Biochemist: The target is a DUF3833 family protein from an unclassified Sphingomonas, possibly just one domain of it.

Its sequence is: MPVPPRGEAAGHPFDPIAFFDGHTQGNGRLKALMSGMRTVRVSGEGKTIDGTLTLVQRVEQEGKAARTRRWHLRQVAPGHYAGDLSDAAGPVTADISGNRLHIRFNAKGGFAVEQWLVLQPGGRAAQNHLVVRKFGIRVAVLDETIRKID

The starting design is a helical minibinder of 71 residues: SEEEMERLAARHARRLREAGSSSGDAMNESFLAFFEEYLRRQGLDAEEVVEPNDALFARLLATFRRKLAER

Co-folded model of the target and the binder:
């Protein structure tokens, strides 16, 4: 099992608002209950207004209809971010440590979601490890590379 | 059925105990194996249960935990 990201200073502090502003494309593989690995593609369009990022993502999962989700994210203290997500049942929080970003939220349907993003050298890509739990049971894992397109 | 649920839960719990591991990862995987086998025998898809049917998910989890605690 992949271990949650360790703190490692890689030269580029992770600024999620700057990273997701503009166009991003994620490509990954999802392992969920009773399924083999499935491909996932995520197209993102982010715009930052008055310090708040609005990010609209179109999510295409192999074997499922495409869906759209919307994030709002703003910095609330140095290294700390808060916001919301259309899929979430409560607030989204995120914290950085160097080139690493840890995002947490509860999704509708009783799911707890955590994401660990690691900014890659050059600052134009991030590796994302995402875990979904229900009643404490890990029911899905996604490993994804997210790239800035513009 | 309830009897099949309990029988399957007991079998998977026994396998976990006989393997000698009580780590959270081992329990998680053993529960998922029980969960998937039960759904397969009932002709249910995981996506039809995990999101829309909290009651069945919770019942399966409670049953497995109960059988795991029996010695």
């Amino acid at each position: 099992m992949p271990v949650p990201p360790r703190g490692e200073a890689a030269g580029h502090p992770f600024d999620p608002i700057a990273f997701f502003d503009g166009h991003t494309q994620g490509n990954g593989r999802l392992k969920a209950l009773m399924s083999g690995m499935r491909t996932v593609r995520v197209s993102g369009e982010g715009k930052t207004i008055d310090g708040t990022l609005t990010l609209v993502q179109r999510v295409e999962q192999e074997g499922k209809a495409a869906r759209t989700r919307r994030w709002h994210l703003r910095q609330v203290a140095p290294g700390h971010y808060a916001g919301d997500l259309s899929d979430a049942a409560g607030p989204v929080t995120a914290d950085i440590s160097g080139n690493r970003l840890h995002i947490r939220f509860n999704a509708k349907g009783g799911f707890a979601v955590e994401q660990w993003l690691v900014l890659q050298p050059g600052g134009r890509a991030a590796q994302n490890h995402l875990v979904v739990r229900k009643f404490g049971i890990r029911v899905a894992v996604l490993d994804e590379t997210i790239r800035k397109i513009d | 059925s309830e009897e099949e649920m309990e029988r399957l839960a007991a079998r998977h719990a026994r396998r976990l105990r006989e393997a000698g591991s009580s780590s959270g990862d081992a329990m998680n995987e053993s529960f998922l194996a029980f969960f998937e086998e039960y759904l397969r025998r009932q002709g249910l898809d995981a996506e039809e249960v995990v999101e829309p049917n909290d009651a069945l998910f919770a019942r399966l989890l409670a049953t497995f935990r109960r059988k795991l605690a029996e010695r």

Where does it sit?

Structural biologist: Across strands and loops where the target presents hydrophobic L33, M34, F111, F135, I137 and V139, along with positively charged K64, K134 and R138. All structures and binding outcomes here are computed estimates, and none has been measured.

Biochemist: The first variant has E to D at positions 29 and 37. Binder E29 forms a salt bridge with target R138, while E37 has no lasting contact. Could the pair weaken the predicted interaction?

Structural biologist: Unlikely; it is predicted to strengthen it. D29 keeps the bridge and D37 stays out of contact. A shorter side chain may hold the charge with less flexibility, but neither edit is isolated. Both enter the baseline, the best design so far, on which each new variant is built and judged.

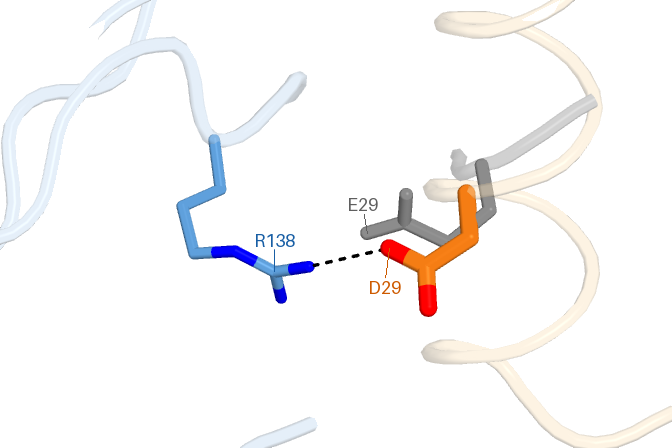
E to D at position 29 beside target R138, with the old side chain gray, the new one orange and the target blue. The close-ups each come from a single predicted structure, whose polar contacts are dashed; the text counts only contacts that most of the models share.

Biochemist: Binder E36 rests against target M34 and hydrogen-bonds to its backbone. Does E to R at position 36 leave modelled binding intact?

Structural biologist: No, predicted binding suffers badly. R36 bonds to the backbone of target L33 instead, and nearby packing rearranges. Glutamate accepts hydrogen bonds whereas arginine donates them, which probably suits this loop less well.

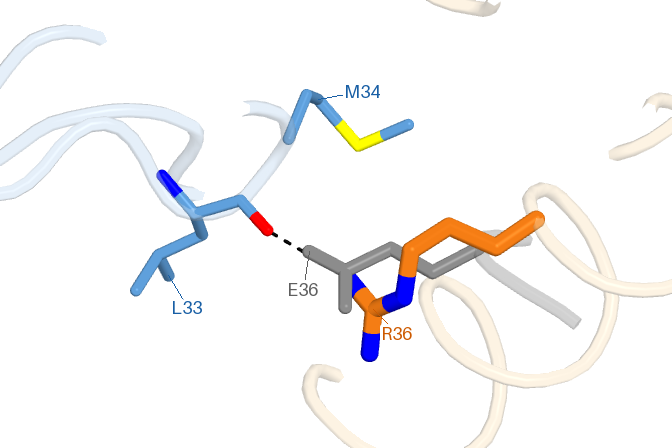
E to R at position 36, with target L33 and M34.

Biochemist: Binder D54 pairs with target K134 and touches F135. Tell me whether D to L at position 54 loses or gains predicted affinity.

Structural biologist: It is expected to lose a great deal. Leucine touches both target residues but cannot form the salt bridge, suggesting that packing is a poor substitute for charge here.

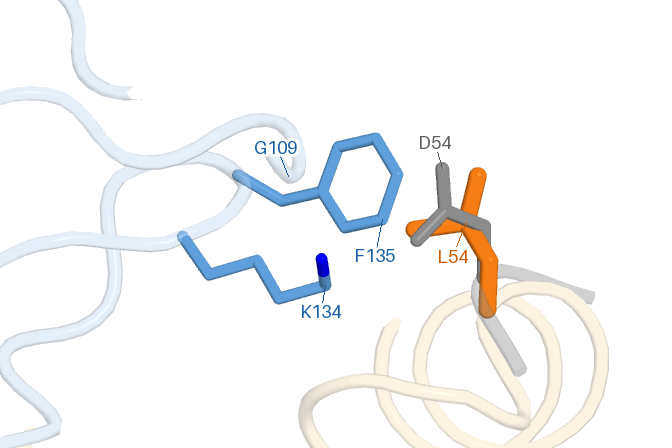
D to L at position 54, with target G109, K134 and F135.

Biochemist: Take M to T at position 27, E to R at position 36 and A to P at position 46. Binder M27 has no stable contact, E36 holds target M34, and A46 lies against target L33 and M34. Does this variant lose computed affinity?

Structural biologist: Yes, the computed loss is large. R36 bonds to target M34's backbone, P46 grazes target M34 and S35, and binder E47 loses its bridge to target K64. The arginine is harmful alone and may be enough to explain this.

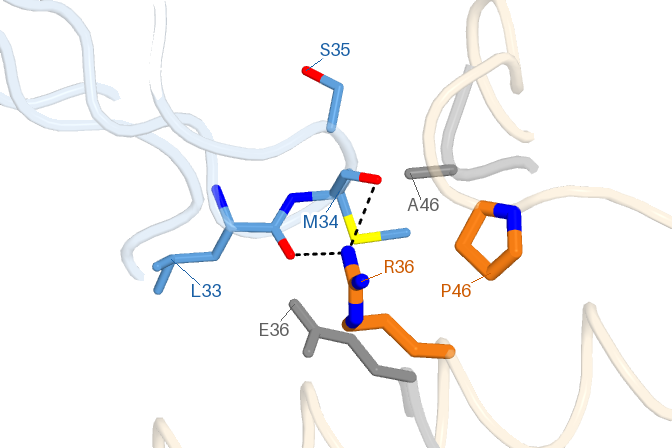
E to R at position 36 and A to P at position 46, with target L33, M34 and S35.

Biochemist: Binder N28 contacts target R138 and hydrogen-bonds to its backbone. Could N to Q at position 28 weaken the modelled interaction?

Structural biologist: Yes, severe weakening is predicted, with no reliable placement of the binder. Glutamine keeps the amide but adds a methylene, so the backbone bond may depend on asparagine's exact reach.

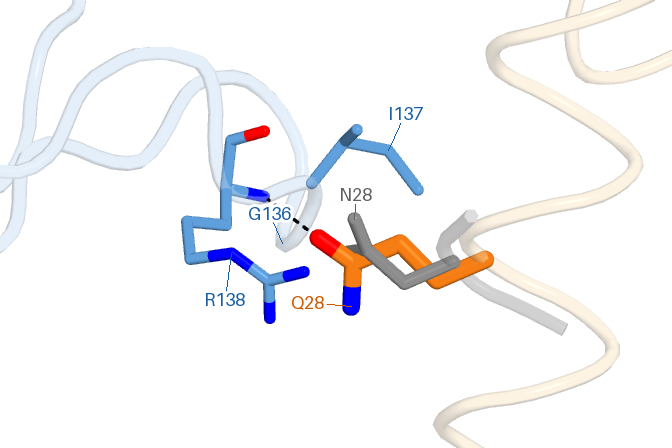
N to Q at position 28, with target G136, I137 and R138.

Biochemist: Binder L61 leans on target I137. Does L to V at position 61 leave predicted binding intact?

Structural biologist: No, it is expected to impair it. V61 touches target F135 and I137, but binder F57 loses target V139, and binder E36 loses its backbone bond. The shorter, branched side chain may shift how the binder sits.

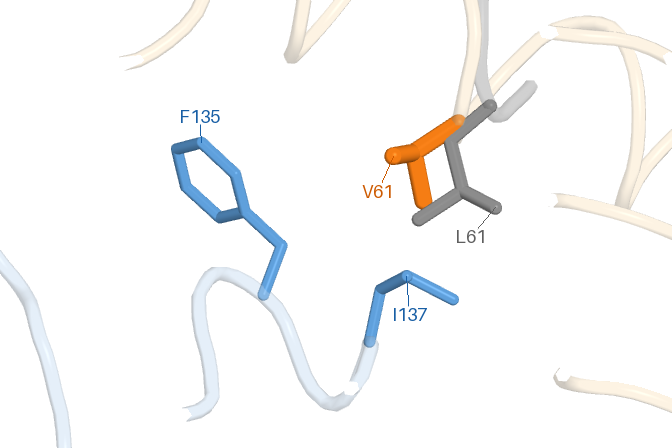
L to V at position 61, with target F135 and I137.

Biochemist: Now N to L at position 28, D to I at position 45 and A to W at position 46. Originally these bond to target R138, brush target M34, and contact target L33 and M34, respectively. Is predicted affinity lost or gained?

Structural biologist: Much is predicted to be lost, and no trustworthy pose emerges. Leucine's side chain cannot make the hydrogen bond, and tryptophan may crowd the loop, but the edits cannot be separated.

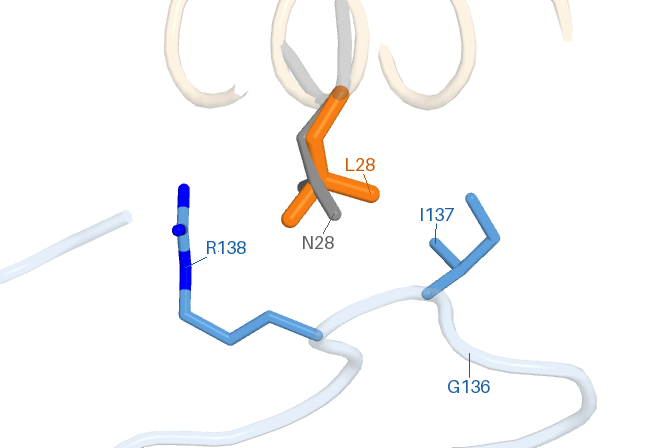
N to L at position 28, overlaid on the baseline's pose, with target G136, I137 and R138.

Biochemist: D to Y at position 54 replaces the aspartate that meets target K134 and F135. Does this variant lose modelled affinity?

Structural biologist: Yes, modelled affinity falls. Tyrosine touches both, but the salt bridge disappears, as does binder V50's backbone bond to target K134. The loss is smaller than with leucine, perhaps because the ring compensates through better packing.

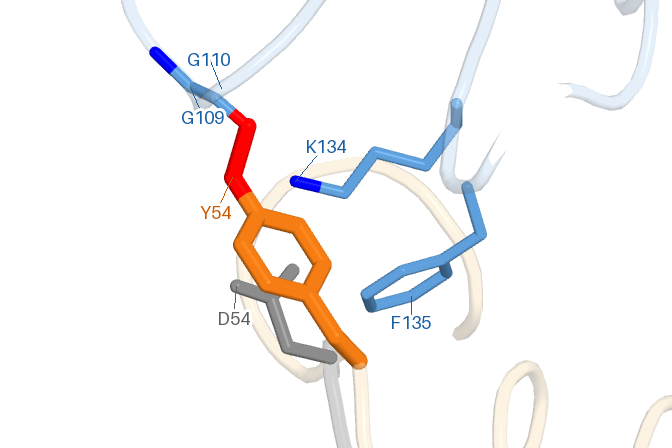
D to Y at position 54, with target G109, G110, K134 and F135.

Biochemist: Binder D29 pairs with target R138, and L61 touches target I137. Could D to Y at position 29 with L to F at position 61 weaken the predicted interaction?

Structural biologist: Yes, it is expected to be far weaker, and the binder's position becomes uncertain. The lost charge, the added bulk or both could be responsible.

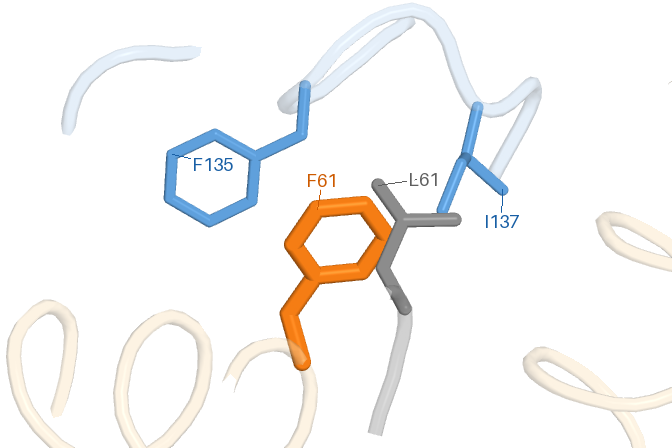
L to F at position 61, with target F135 and I137.

Biochemist: Binder L39 sits against target M34. Does L to I at position 39 preserve computed binding?

Structural biologist: No, computed binding declines. I39 still meets target M34, while target L33 loses binder A46 and gains binder E36. Those small changes do not clearly explain the result.

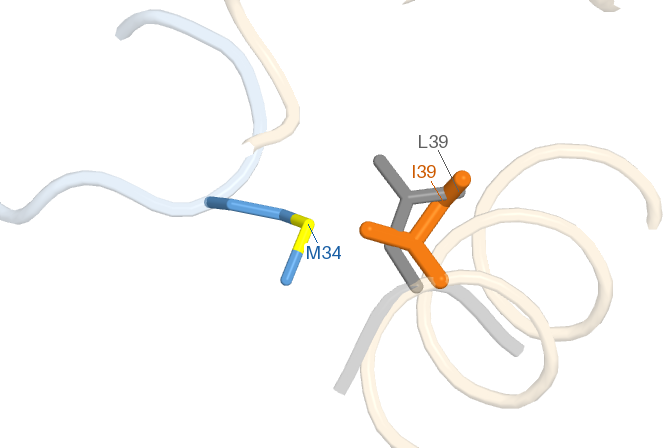
L to I at position 39, with target M34.

Biochemist: Consider L to F at position 61 alone, where leucine meets target I137. Does predicted affinity rise or fall against the baseline?

Structural biologist: It falls steeply in the prediction, with no dependable pose. This edit could therefore account for the earlier pair's result. Since valine also fares worse, the position seems to favor leucine's size and shape.

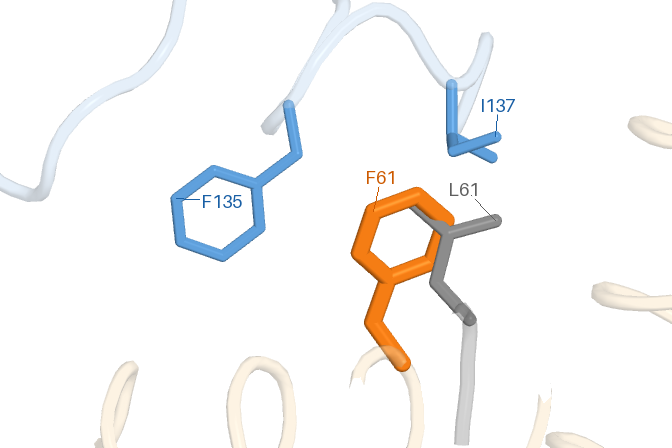
L to F at position 61, beside target F135 and I137.

Biochemist: Binder A46 touches target L33 and M34. Does A to P at position 46, by itself, lose predicted affinity?

Structural biologist: No, a large gain is predicted, and it joins the baseline. P46 only skims target L33, but binder D29 and L32 gain target M34, and binder E36 gains target L33. Binder F35 and L39 lose packing. Proline near the start of the third helix may stiffen the backbone and reseat its neighbors. Its companions in the earlier triple variant apparently mask this benefit.

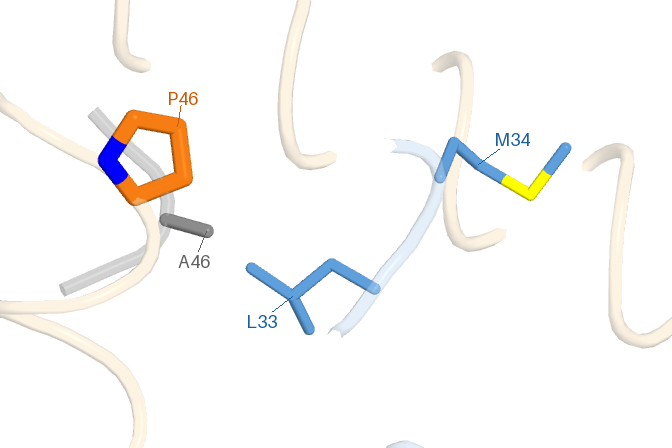
A to P at position 46, with target L33 and M34.

Biochemist: Binder E47 now touches target L33 and forms salt bridges with target R38 and K64. Could E to A at position 47 weaken the modelled interaction?

Structural biologist: Yes, weaker binding is predicted. Alanine makes no persistent contact, and the binder sits differently. The acid probably helps orient it against those positive charges.

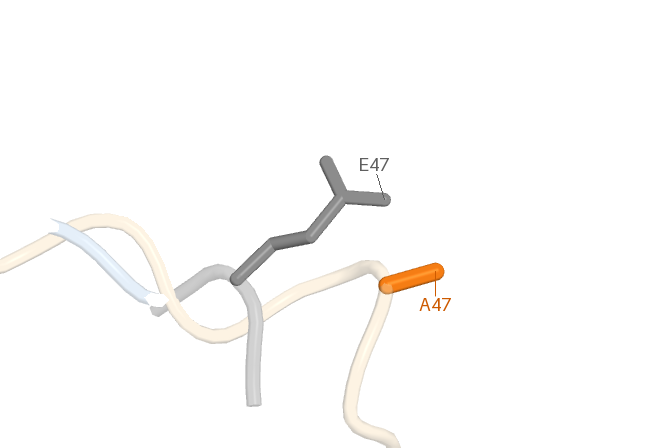
E to A at position 47, with the baseline overlaid on the variant's pose.

Biochemist: Binder F31 contacts target I137, while F35 just brushes target L33. Do F to L at position 31 and F to V at position 35 leave predicted binding intact?

Structural biologist: No, they are expected to impair it greatly. The pose changes, with L31 on target L33 and M34, and V35 grazing target F135 and I137. One or both rings may support the original orientation or the binder's own fold.

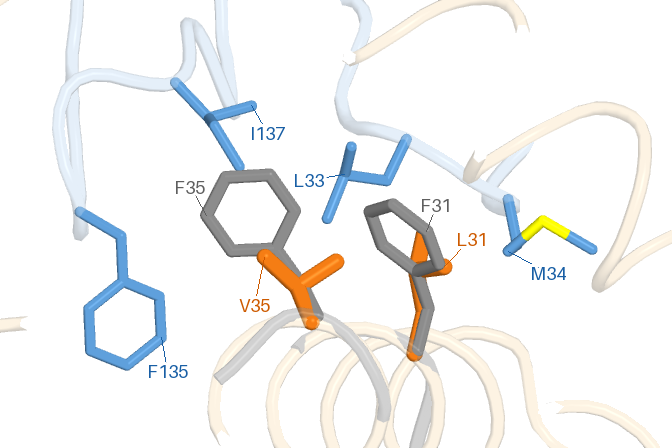
F to L at position 31 and F to V at position 35, with the baseline overlaid on the variant's pose beside target L33, M34, F135 and I137.

Biochemist: Binder L32 nestles among target L33, M34, I137 and V139. Tell me whether L to I at position 32 loses or gains computed affinity.

Structural biologist: Computed affinity drops sharply, and no convincing pose remains. Isoleucine branches closer to the backbone, which may spoil a fit spanning two stretches of the target.

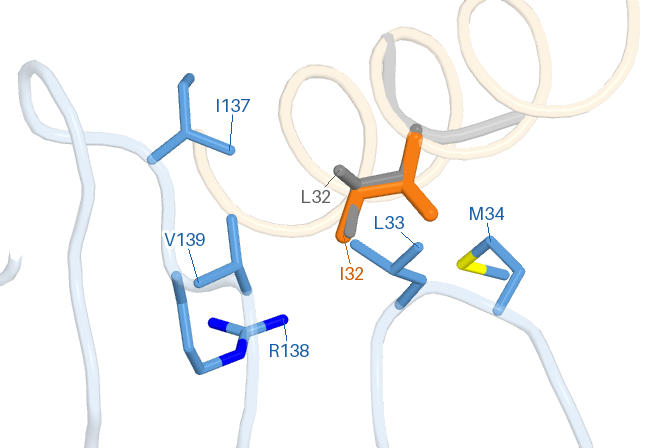
L to I at position 32, overlaid on the baseline's pose, with target L33, M34, I137, R138 and V139.

Biochemist: Combine N to Q at position 28, E to R at position 36 and F to K at position 57. N28 bonds to target R138, E36 to target M34 and S35, and F57 contacts target K134, F135, I137 and V139. Is predicted affinity lost?

Structural biologist: Yes, the predicted loss is severe, and the placement is unreliable. The first two edits each hurt an earlier baseline. Lysine probably suits the hydrophobic patch poorly, though its share is unknown.

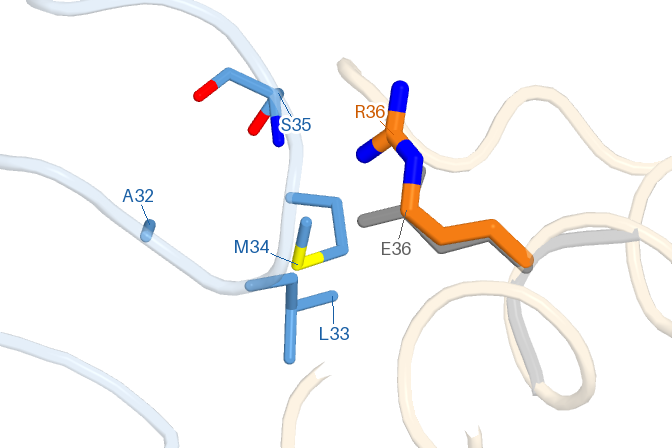
E to R at position 36, overlaid on the baseline's pose, with target A32, L33, M34 and S35.

Biochemist: Binder M27 has no consistent target contact. Could M to V at position 27 weaken the modelled interaction?

Structural biologist: Unlikely; stronger binding is predicted, and the baseline takes the edit. V27 also stays out of steady contact, so the contacts do not explain the gain.

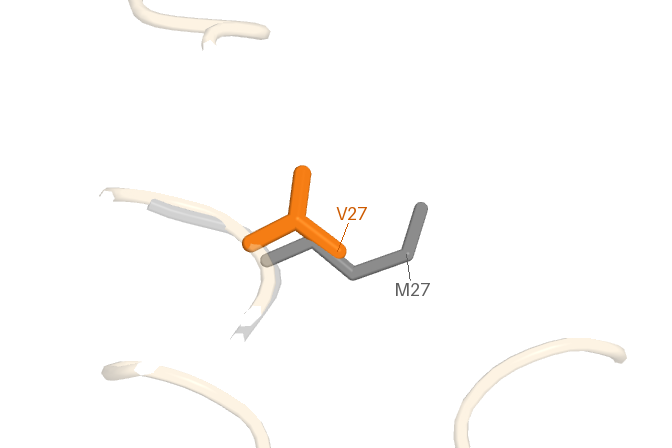
M to V at position 27 of the binder.

Biochemist: Take E to F at position 36, P to I at position 46 and F to L at position 57. E36 hydrogen-bonds to target M34 and S35, P46 skims target L33, and F57 covers the patch around target I137. Does predicted binding stay intact?

Structural biologist: No, it is predicted to be much poorer, without a credible pose. Phenylalanine cannot replace glutamate's hydrogen bonds, and losing proline's rigidity or the ring at position 57 may add to the cost.

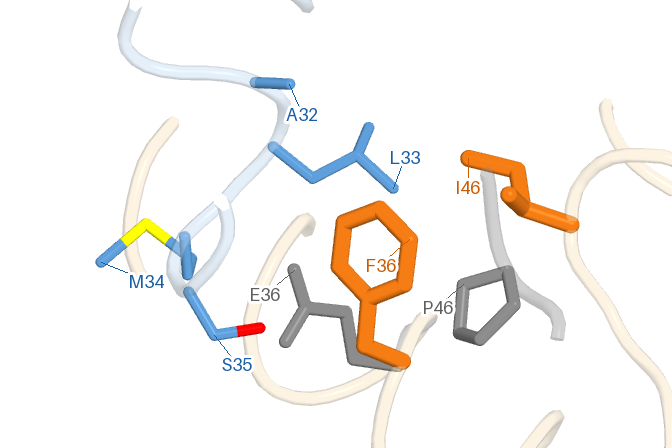
E to F at position 36 and P to I at position 46, overlaid on the baseline's pose, with target A32, L33, M34 and S35.

Biochemist: Consider R to E at position 11, G to A at position 24 and P to H at position 52. None of the old residues steadily contacts the target. Is modelled affinity lost or gained?

Structural biologist: A gain is predicted, and all three are kept. The new residues also lack steady contacts. Binder V50 gains target L33, while binder E51 and F57 lose contacts with target K134. More stable helices or a more negative charge might help, but no single edit can be credited.

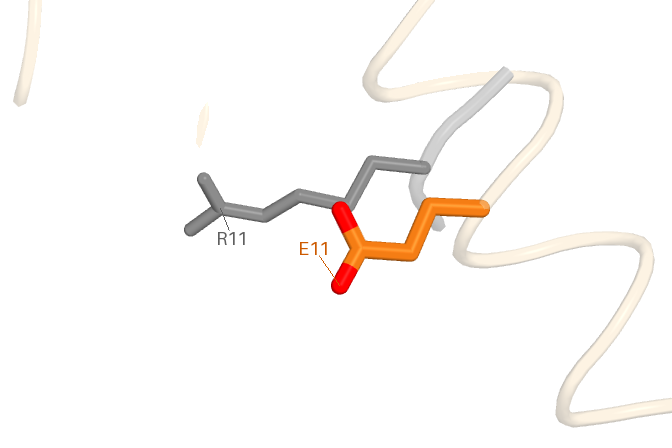
R to E at position 11 of the binder.

Biochemist: Which design is best overall?

Structural biologist: That last variant, predicted to bind far better than the start, with a confidently modelled interface. It carries E11, A24, V27, D29, D37, P46 and H52.

Its sequence is: SEEEMERLAAEHARRLREAGSSSADAVNDSFLAFFEDYLRRQGLDPEEVVEHNDALFARLLATFRRKLAER

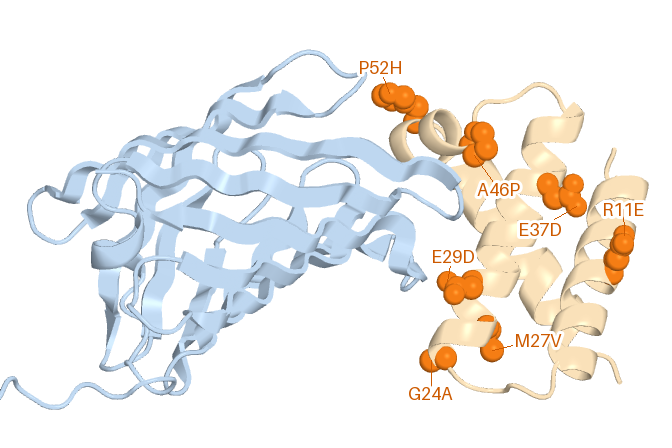
The final complex, with the target pale blue, the binder pale orange and side chains that differ from the start as orange spheres.

Biochemist: What does this target want from a binder?

Structural biologist: The predictions favor a closely fitted hydrophobic center bordered by acids. Binder L32 spans target L33, M34 and I137, while binder F31, F57, A58 and L61 together cover target F135, I137 and V139, and binder V50 meets target L33 and F111. Around them, binder D25 and D29 pair with target R138, binder E47 with target R38, and binder D54 with target K134.

The target's backbone matters too. The predictions favor a short amide at binder position 28 for target R138, and glutamate at position 36 for target M34 and S35. They also favor proline at position 46 and valine at position 27, despite little or no direct contact.

They argue against removing the acids at binder positions 47 and 54, reversing the charge at 36, lengthening the amide at 28, or shrinking both rings at 31 and 35. Even conservative replacements of the leucines at 32, 39 and 61 reduce predicted binding, so shape appears to matter alongside hydrophobicity.